Biochemist: A tyrosine on the target, with the binder's loop resting against it, marks this site on the cupin domain of a bacterial WbuC metalloprotein. The minibinder has 63 residues, and that loop joins its two helices.

Target: MPNSLPNPTGDVFVLDELILSKGKSTSRKSSRLRMIQPVQRSQKAKVQRLLNFLQPGTYIRPHCHPLKQATESVCLLSGHLEVLIFNSHGSIHTRHHLTPTSPLIDIEPGVWHGMIVQAPDTVIFEVKKGPYNPKTDKKFASWSPEEGSPDVKEFLARLQKG

Starting binder: SEEAELLREILEERIEEAKGDVIDMIKNLNDPDRGKEIYNYDEESLAVAKAYLASLIARYKAV

Computed backbone of the complex, before any changes:
């Protein structure tokens, strides 16, 4: 199963029940427990827009966006997400709960962050500087385990506690 | 017309982007490390991208 659904086509994109249903169902079936629906029609777009469909237990490795002006906004559309802000050595500086009444966080370049998904079928909308380049999009935190590592489960449990 | 000229310019840019996307998707499908990227693709994604490119070219020719 791929990590992302196909880019949409056409001049206008509208999030509807079919897109929501497919994103949620594929995220439940994914070995990663998450699925991206791009909103940008091209990966060359200078502003990335994407929906991220998330299930509890998914591991989004702590990272920062290292490029100049690579800001990111995250808006919760449904569910519950915690965004963790880390000090450079891996301790948690702050924890932010995204909920329907407090749905938005915006993160400047170079800020170390991670996510803990707290509700099934959580859906977020992300806007980030583009174009997407897999080599420069993220810098992963060296103190965090790689995705797929046997250390991930214990690491996530520690992040839950605090 | 100004409207037709603007549309041609827009479509030319979108066509070049879509061509690049098809090339990058083919490269991704052949990359043994592709599972590590936040965007990795399957044959369905490539088929959609090729169809989109074809639709843009057809629109451009119709202007």
């Amino acid at each position: 199963m791929p990590n992302s659904l196909p880019n949409p086509t056409g001049d206008v994109f509208v999030l509807d029940e079919l897109i929501l249903s497919k994103g949620k169902s594929t995220s439940r079936k994914s070995s990663r427990l998450r699925m991206i629906q791009p909103v940008q029609r091209s990966q060359k777009a200078k502003v990335q827009r994407l929906l991220n469909f998330l299930q509890p237990g998914t591991y989004i490795r702590p990272h920062c966006h290292p490029l100049k002006q690579a800001t990111e906004s995250v808006c919760l559309l449904s569910g519950h997400l915690e965004v963790l802000i880390f000090n450079s050595h891996g301790s948690i500086h702050t924890r932010h709960h995204l909920t329907p009444t407090s749905p938005l966080i915006d993160i400047e370049p170079g800020v170390w962050h991670g996510m803990i998904v707290q509700a099934p079928d959580t859906v977020i909308f992300e806007v980030k500087k583009g174009p997407y380049n897999p080599k420069t999009d993220k810098k992963f935190a060296s103190w965090s385990p790689e995705e797929g590592s046997p250390d991930v489960k214990e690491f996530l449990a520690r992040l839950q506690k605090g | 017309s100004e409207e037709a000229e603007l549309l041609r310019e827009i479509l030319e840019e979108r066509i070049e982007e879509a061509k690049g996307d098809v090339i990058d998707m083919i490269k991704n499908l052949n990359d043994p490390d592709r599972g590590k990227e936040i965007y990795n693709y399957d044959e369905e994604s490539l088929a959609v991208a090729k169809a989109y490119l074809a639709s843009l070219i057809a629109r451009y020719k119709a202007v």

Structural biologist: The structures and the effects on binding are all computed, and none has been tested experimentally. Each step is compared with the parent sequence, the best design up to that point.

Biochemist: I38 in the binder's loop lies against target Y132. Would the binder bind better or worse after I38E?

Structural biologist: Far better, by prediction. E38 still meets Y132 and adds salt bridges to target R32 and R34. A carboxylate probably suits this basic patch because it pairs with charges that isoleucine cannot. I38E enters the parent sequence.

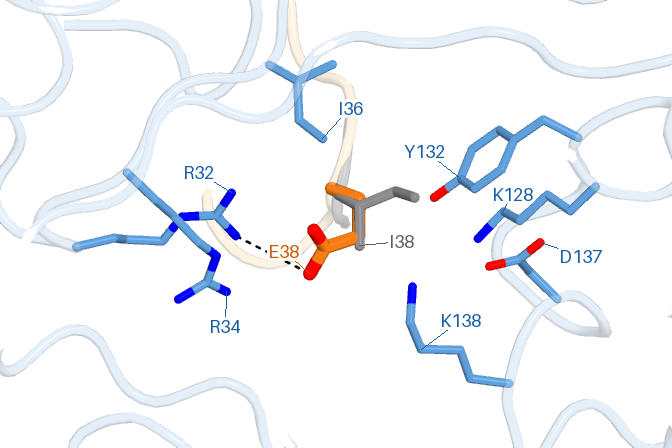
I38E is shown with target R32, R34 and Y132, with the old side chain gray, the new one orange and target residues blue. Each close-up shows one of several predicted models, with close polar atoms joined by dashes; some don't hold up in repeat predictions, and the text doesn't count them.

Biochemist: R59, on binder helix 2, forms a salt bridge with target D11. Does R59N weaken or strengthen the association?

Structural biologist: Weakens it, in the model. N59 has no lasting target contact, and binder N40 loses a backbone hydrogen bond to target S4. A short, neutral amide presumably cannot replace the charge pair. R59 stays.

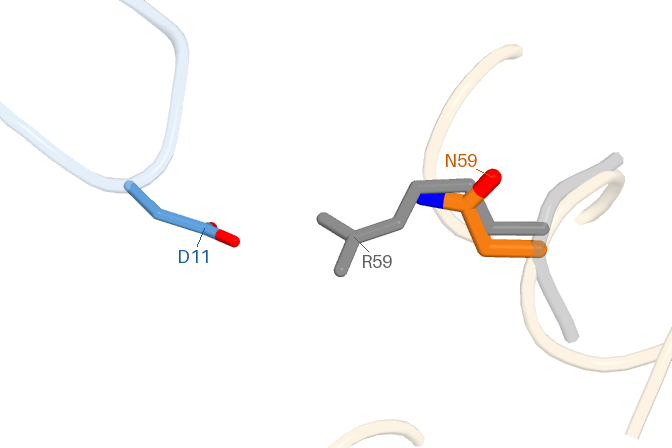
R59N is shown beside target D11.

Biochemist: M25 on helix 1 grazes target N7, and S45 on helix 2 touches target P6. How does M25W+S45M compare with the parent sequence in affinity?

Structural biologist: It is predicted to fall far short and is dropped. No reliable bound arrangement emerges. Added bulk may crowd the interface, but neither change can be singled out.

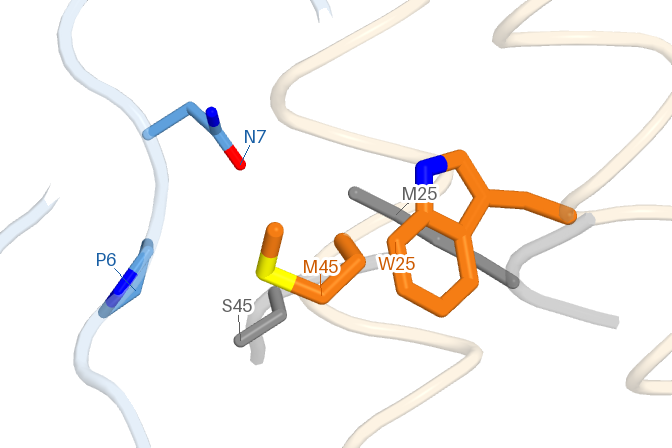
M25W+S45M is shown with target P6 and N7.

Biochemist: E3 on helix 1 has no stable contact, while loop residue Y39 nestles among target S4, I36, P38, Q43 and Y132. Does E3D+Y39N weaken or strengthen binding?

Structural biologist: Weakens it greatly, by prediction, and the binder cannot be placed with confidence. Losing the well-packed ring is the likelier cause, though the changes come together. Neither is kept.

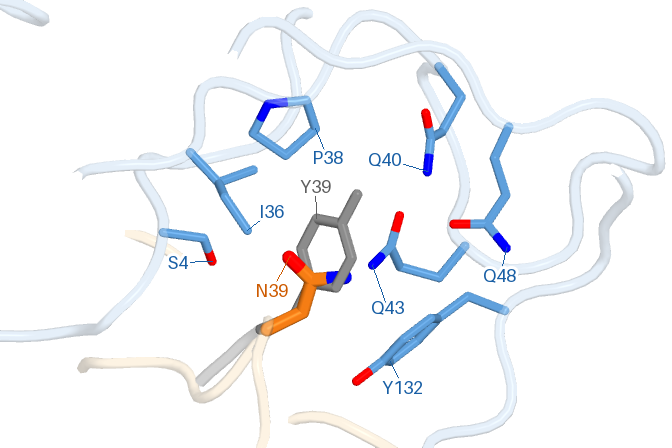
Y39N is shown among target S4, I36, P38, Q43 and Y132.

Biochemist: E17 on helix 1 leans on target K44, and R59 pairs with target D11. Is E17G+R59E worth synthesizing for tighter binding?

Structural biologist: No, it is expected to bind far worse, with no dependable complex to inspect. Glycine may loosen the helix, and E59 may repel D11.

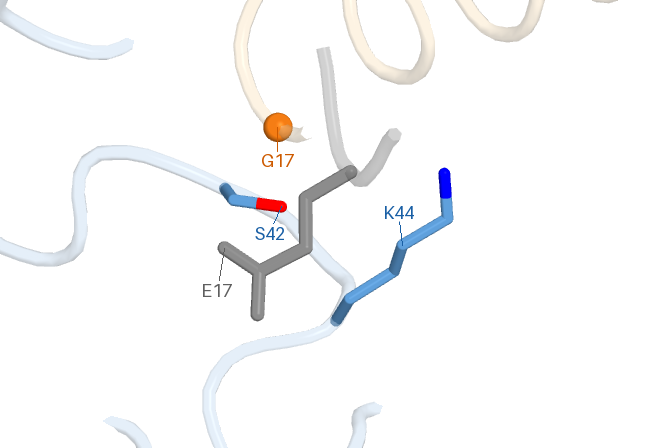
E17G is shown near target S42 and K44.

Biochemist: Y52 on helix 2 rests on target T9 and R41. Would binding be better or worse after Y52Q?

Structural biologist: Neither, it is predicted to be similar. Q52 keeps T9 and lets go of R41, suggesting that the ring's contact there adds little. Y52 remains.

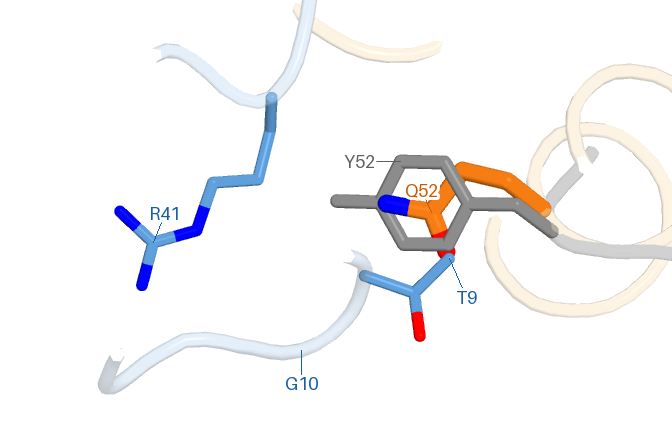
Y52Q is shown with target T9, G10 and R41.

Biochemist: Y52R+K61E replaces that tyrosine again, along with a helix 2 lysine that has no regular target partner. Does it weaken or strengthen the association?

Structural biologist: Does neither, in the model. R52 touches target T9 and R41, E61 stays unengaged, and binder E17 gains contact with target S42. Position 52 seems tolerant, and the parent sequence stands.

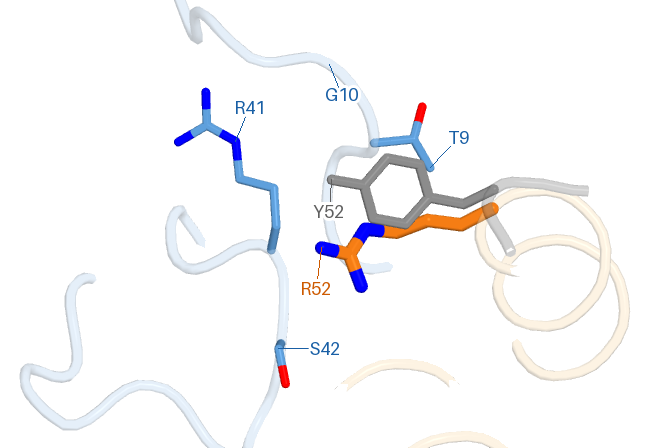
Y52R is shown with target T9, R41 and S42.

Biochemist: Binder S45 touches target P6. How does the affinity of S45H compare with the parent sequence?

Structural biologist: It is predicted to outperform it. H45 lies against target P2 and P6 and hydrogen-bonds to the backbone of target S4, although binder N40 loses its own backbone bond to S4. Histidine plausibly fits because it offers both a flat face for the prolines and a polar edge for the backbone. S45H is carried forward.

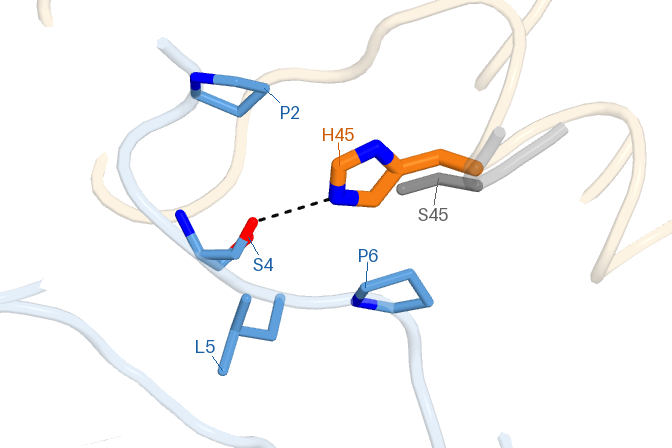
S45H is shown with target P2, S4, L5 and P6.

Biochemist: D24 on helix 1 makes a salt bridge with target K44. Does D24Y weaken or strengthen binding?

Structural biologist: Weakens it, as modelled. Y24 only brushes target P134, apparently a poor exchange for the charge pair. D24 stays.

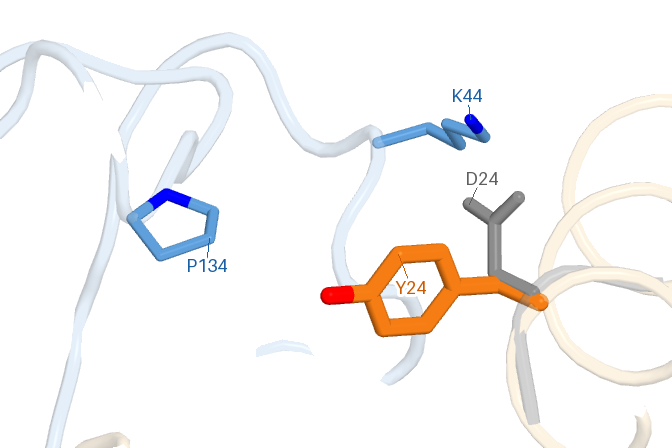
D24Y is shown with target K44 and P134.

Biochemist: D21 on helix 1 touches target S42 and hydrogen-bonds to it and to the target Q43 backbone. V48 on helix 2 meets target P6. Is D21E+V48Y worth making for tighter binding?

Structural biologist: No, predicted binding is far worse. Both new residues retain those contacts, while binder E44 gains target P6 and binder E17 loses target K44. The contacts do not readily explain so large a drop.

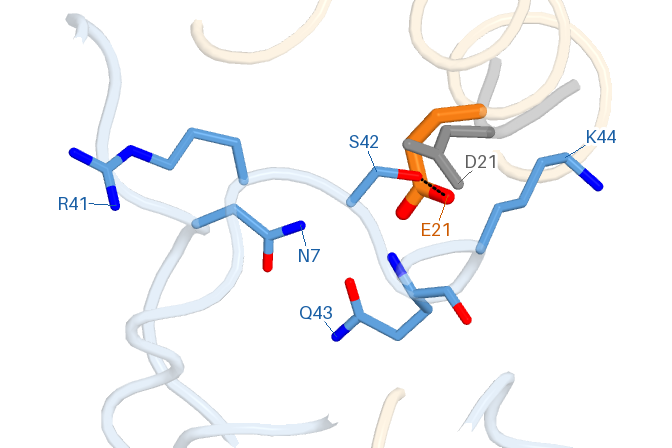
D21E is shown with target S42, Q43 and K44.

Biochemist: Loop residue E37 touches target P134, and its backbone hydrogen-bonds to target N3. Would the binder do better or worse with E37Y?

Structural biologist: Neither, computed binding is similar, so it is not adopted here. Y37 preserves both interactions, which may explain the tolerance. Elsewhere, binder V48 loses target P6, and binder Y52 loses target R41.

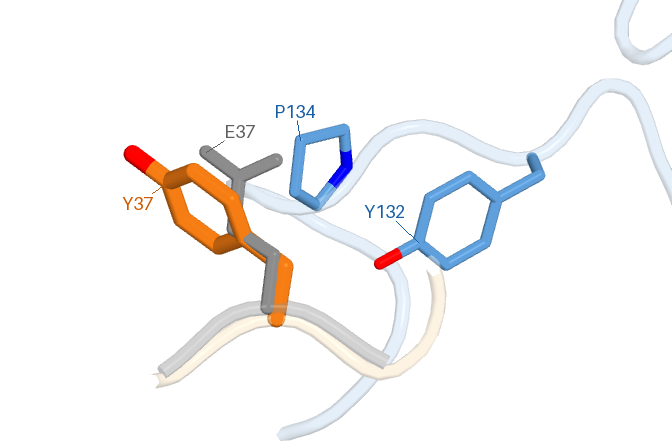
E37Y is shown beside target Y132 and P134.

Biochemist: Does D24Q, replacing the acid paired with target K44, weaken or strengthen the association?

Structural biologist: Weakens it, by prediction, and is set aside. Q24 finds no stable partner. With both tyrosine and glutamine falling short, the negative charge probably matters.

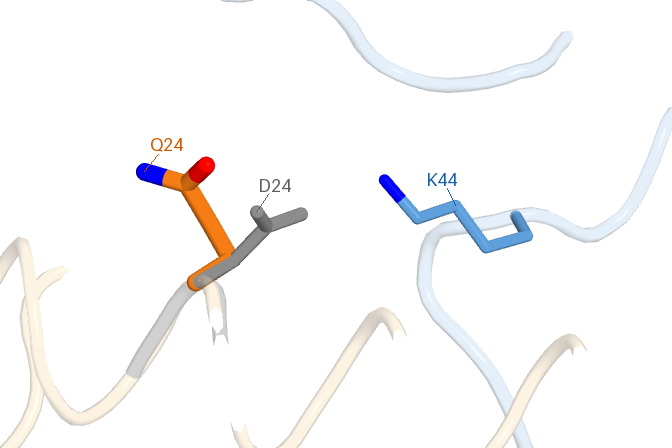
D24Q is shown beside target K44.

Biochemist: Binder D21 hydrogen-bonds to target S42 and Q43, and loop residue Y41 just skims Q43. How does D21N+Y41T compare in affinity?

Structural biologist: It falls far below the parent sequence in the prediction. N21 still touches S42 and bonds to the Q43 backbone, but the S42 hydrogen bond is gone, and T41 disengages. Binder E38 gains a backbone bond to target S4, and binder E44 meets target P6. The missing hydrogen bond may matter, but so may the lost ring.

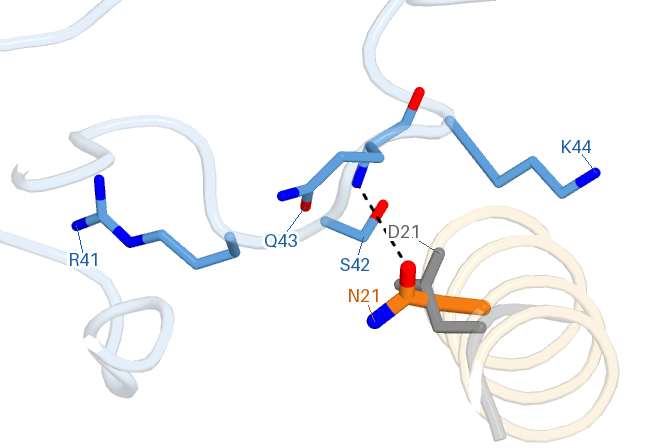
D21N is shown with target R41, S42, Q43 and K44.

Biochemist: K36 in the loop makes glancing contact with target N3. Does K36N weaken or strengthen binding?

Structural biologist: Neither, predicted binding holds steady. N36 only grazes target N3 and R32, so this side chain seems peripheral. K36 stays.

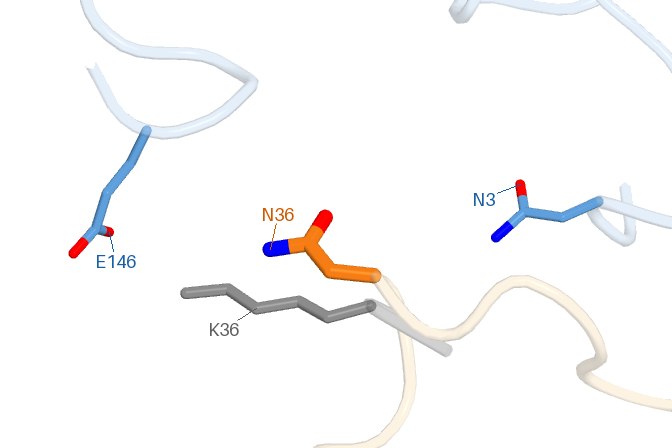
K36N is shown with target N3 and E146.

Biochemist: Loop residue D42 sits against target P2. Is D42L worth synthesizing if I want tighter binding?

Structural biologist: No, it is expected to bind far worse, and its placement on the target is uncertain. The aspartate might help shape the loop, but there are no reliable contacts to support that explanation.

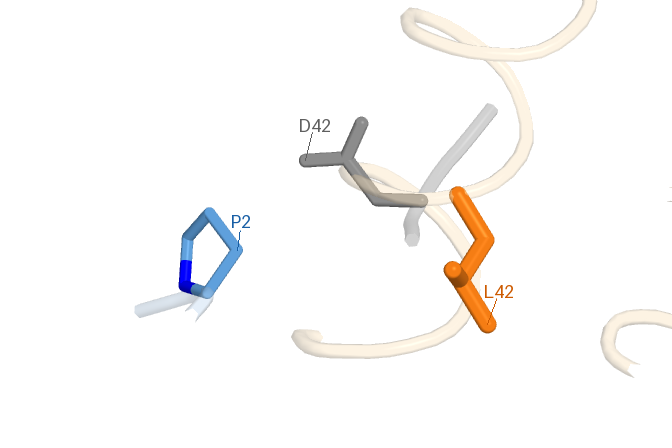
D42L is shown beside target P2.

Biochemist: Binder M25 grazes target N7, and Y39 sits among target S4, I36, P38, Q43 and Y132. Would binding be better or worse after M25E+Y39F?

Structural biologist: Far worse, the model suggests, so neither is kept. E25 has no persistent contact, and F39 trades target S4 for L50. Binder D42 loses target P2, while binder E44 and H45 gain target P6 and L5, respectively. Either the missing hydroxyl or the charge replacing methionine could be responsible.

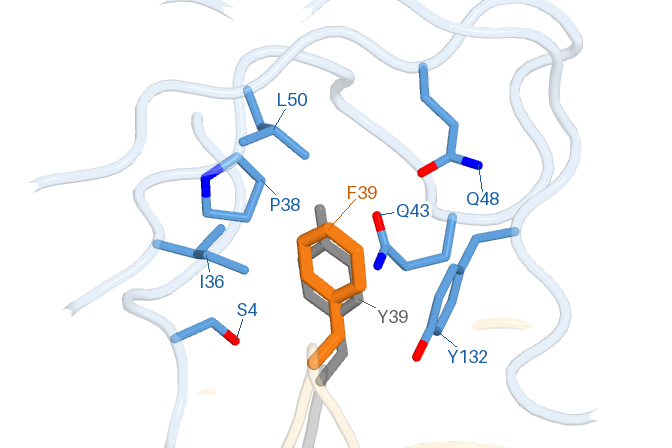
Y39F is shown among target S4, I36, P38, Q43, L50 and Y132.

Biochemist: Binder E17 leans on target K44, while binder E37 meets target N3 and P134. Does E17D+E37Y weaken or strengthen the association?

Structural biologist: Strengthens it, by prediction, and both changes join the parent sequence. D17 and Y37 keep the same partners, so contacts do not explain the gain. E37Y alone is about neutral, which points to the shorter acid or the combination.

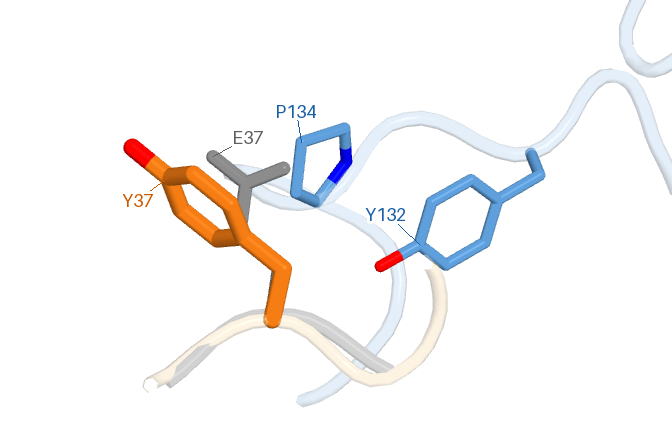
E37Y is shown with target Y132 and P134.

Biochemist: Loop residue N40 touches target P2 and N3 and hydrogen-bonds to the N3 backbone. Binder H45 engages target P2, P6 and the S4 backbone. How does N40V+H45I compare in affinity?

Structural biologist: It is predicted to fall short of the parent sequence. V40 touches N3 and bonds to it through its own backbone, but loses P2. I45 keeps both prolines without the S4 bond. Binder G35 loses its backbone bond to N3, and binder E38 gains backbone bonds to target N3 and Y132 but loses its salt bridges to target R32 and R34. Removing the polar groups may shift the loop, though the changes cannot be separated.

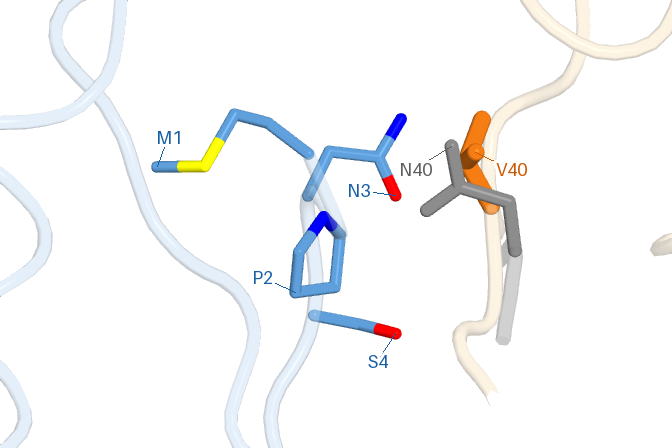
N40V is shown with target M1, P2, N3 and S4.

Biochemist: Which design comes out best overall?

Structural biologist: The one carrying E17D+E37Y+I38E+S45H. It is predicted to bind far better than the start, with a confidently modelled interface.

Final binder: SEEAELLREILEERIEDAKGDVIDMIKNLNDPDRGKYEYNYDEEHLAVAKAYLASLIARYKAV

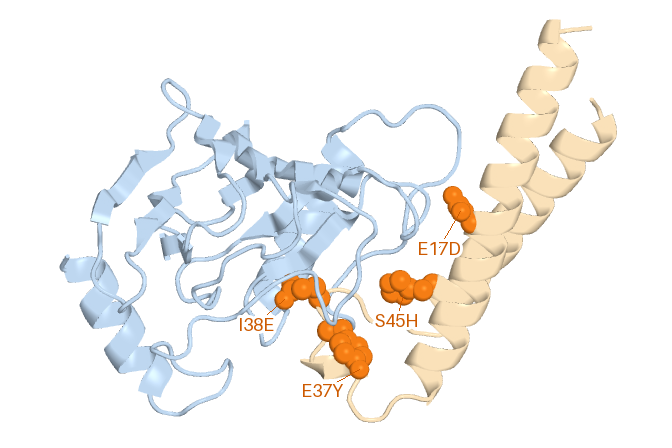
The final complex is shown with the target pale blue, the binder pale orange and side chains that differ from the start as orange spheres.

Biochemist: What does this target want from a binder?

Structural biologist: The predictions favor complementary charges: binder E38 against target R32 and R34, binder D24 against target K44, and binder R59 against target D11, which binder R14 also pairs with. They favor histidine at 45, offering packing and a hydrogen bond along the target's proline-rich N-terminus, and D17 together with Y37.

Binder Y39 appears to carry the central packing, with D21 and N40 supplying short hydrogen-bonding side chains, although the evidence for each comes from paired changes. Positions 36, 37 and 52 look tolerant. The models argue against removing the charge at 24 or 59, putting leucine at 42, or adding bulk as in M25W+S45M and D21E+V48Y.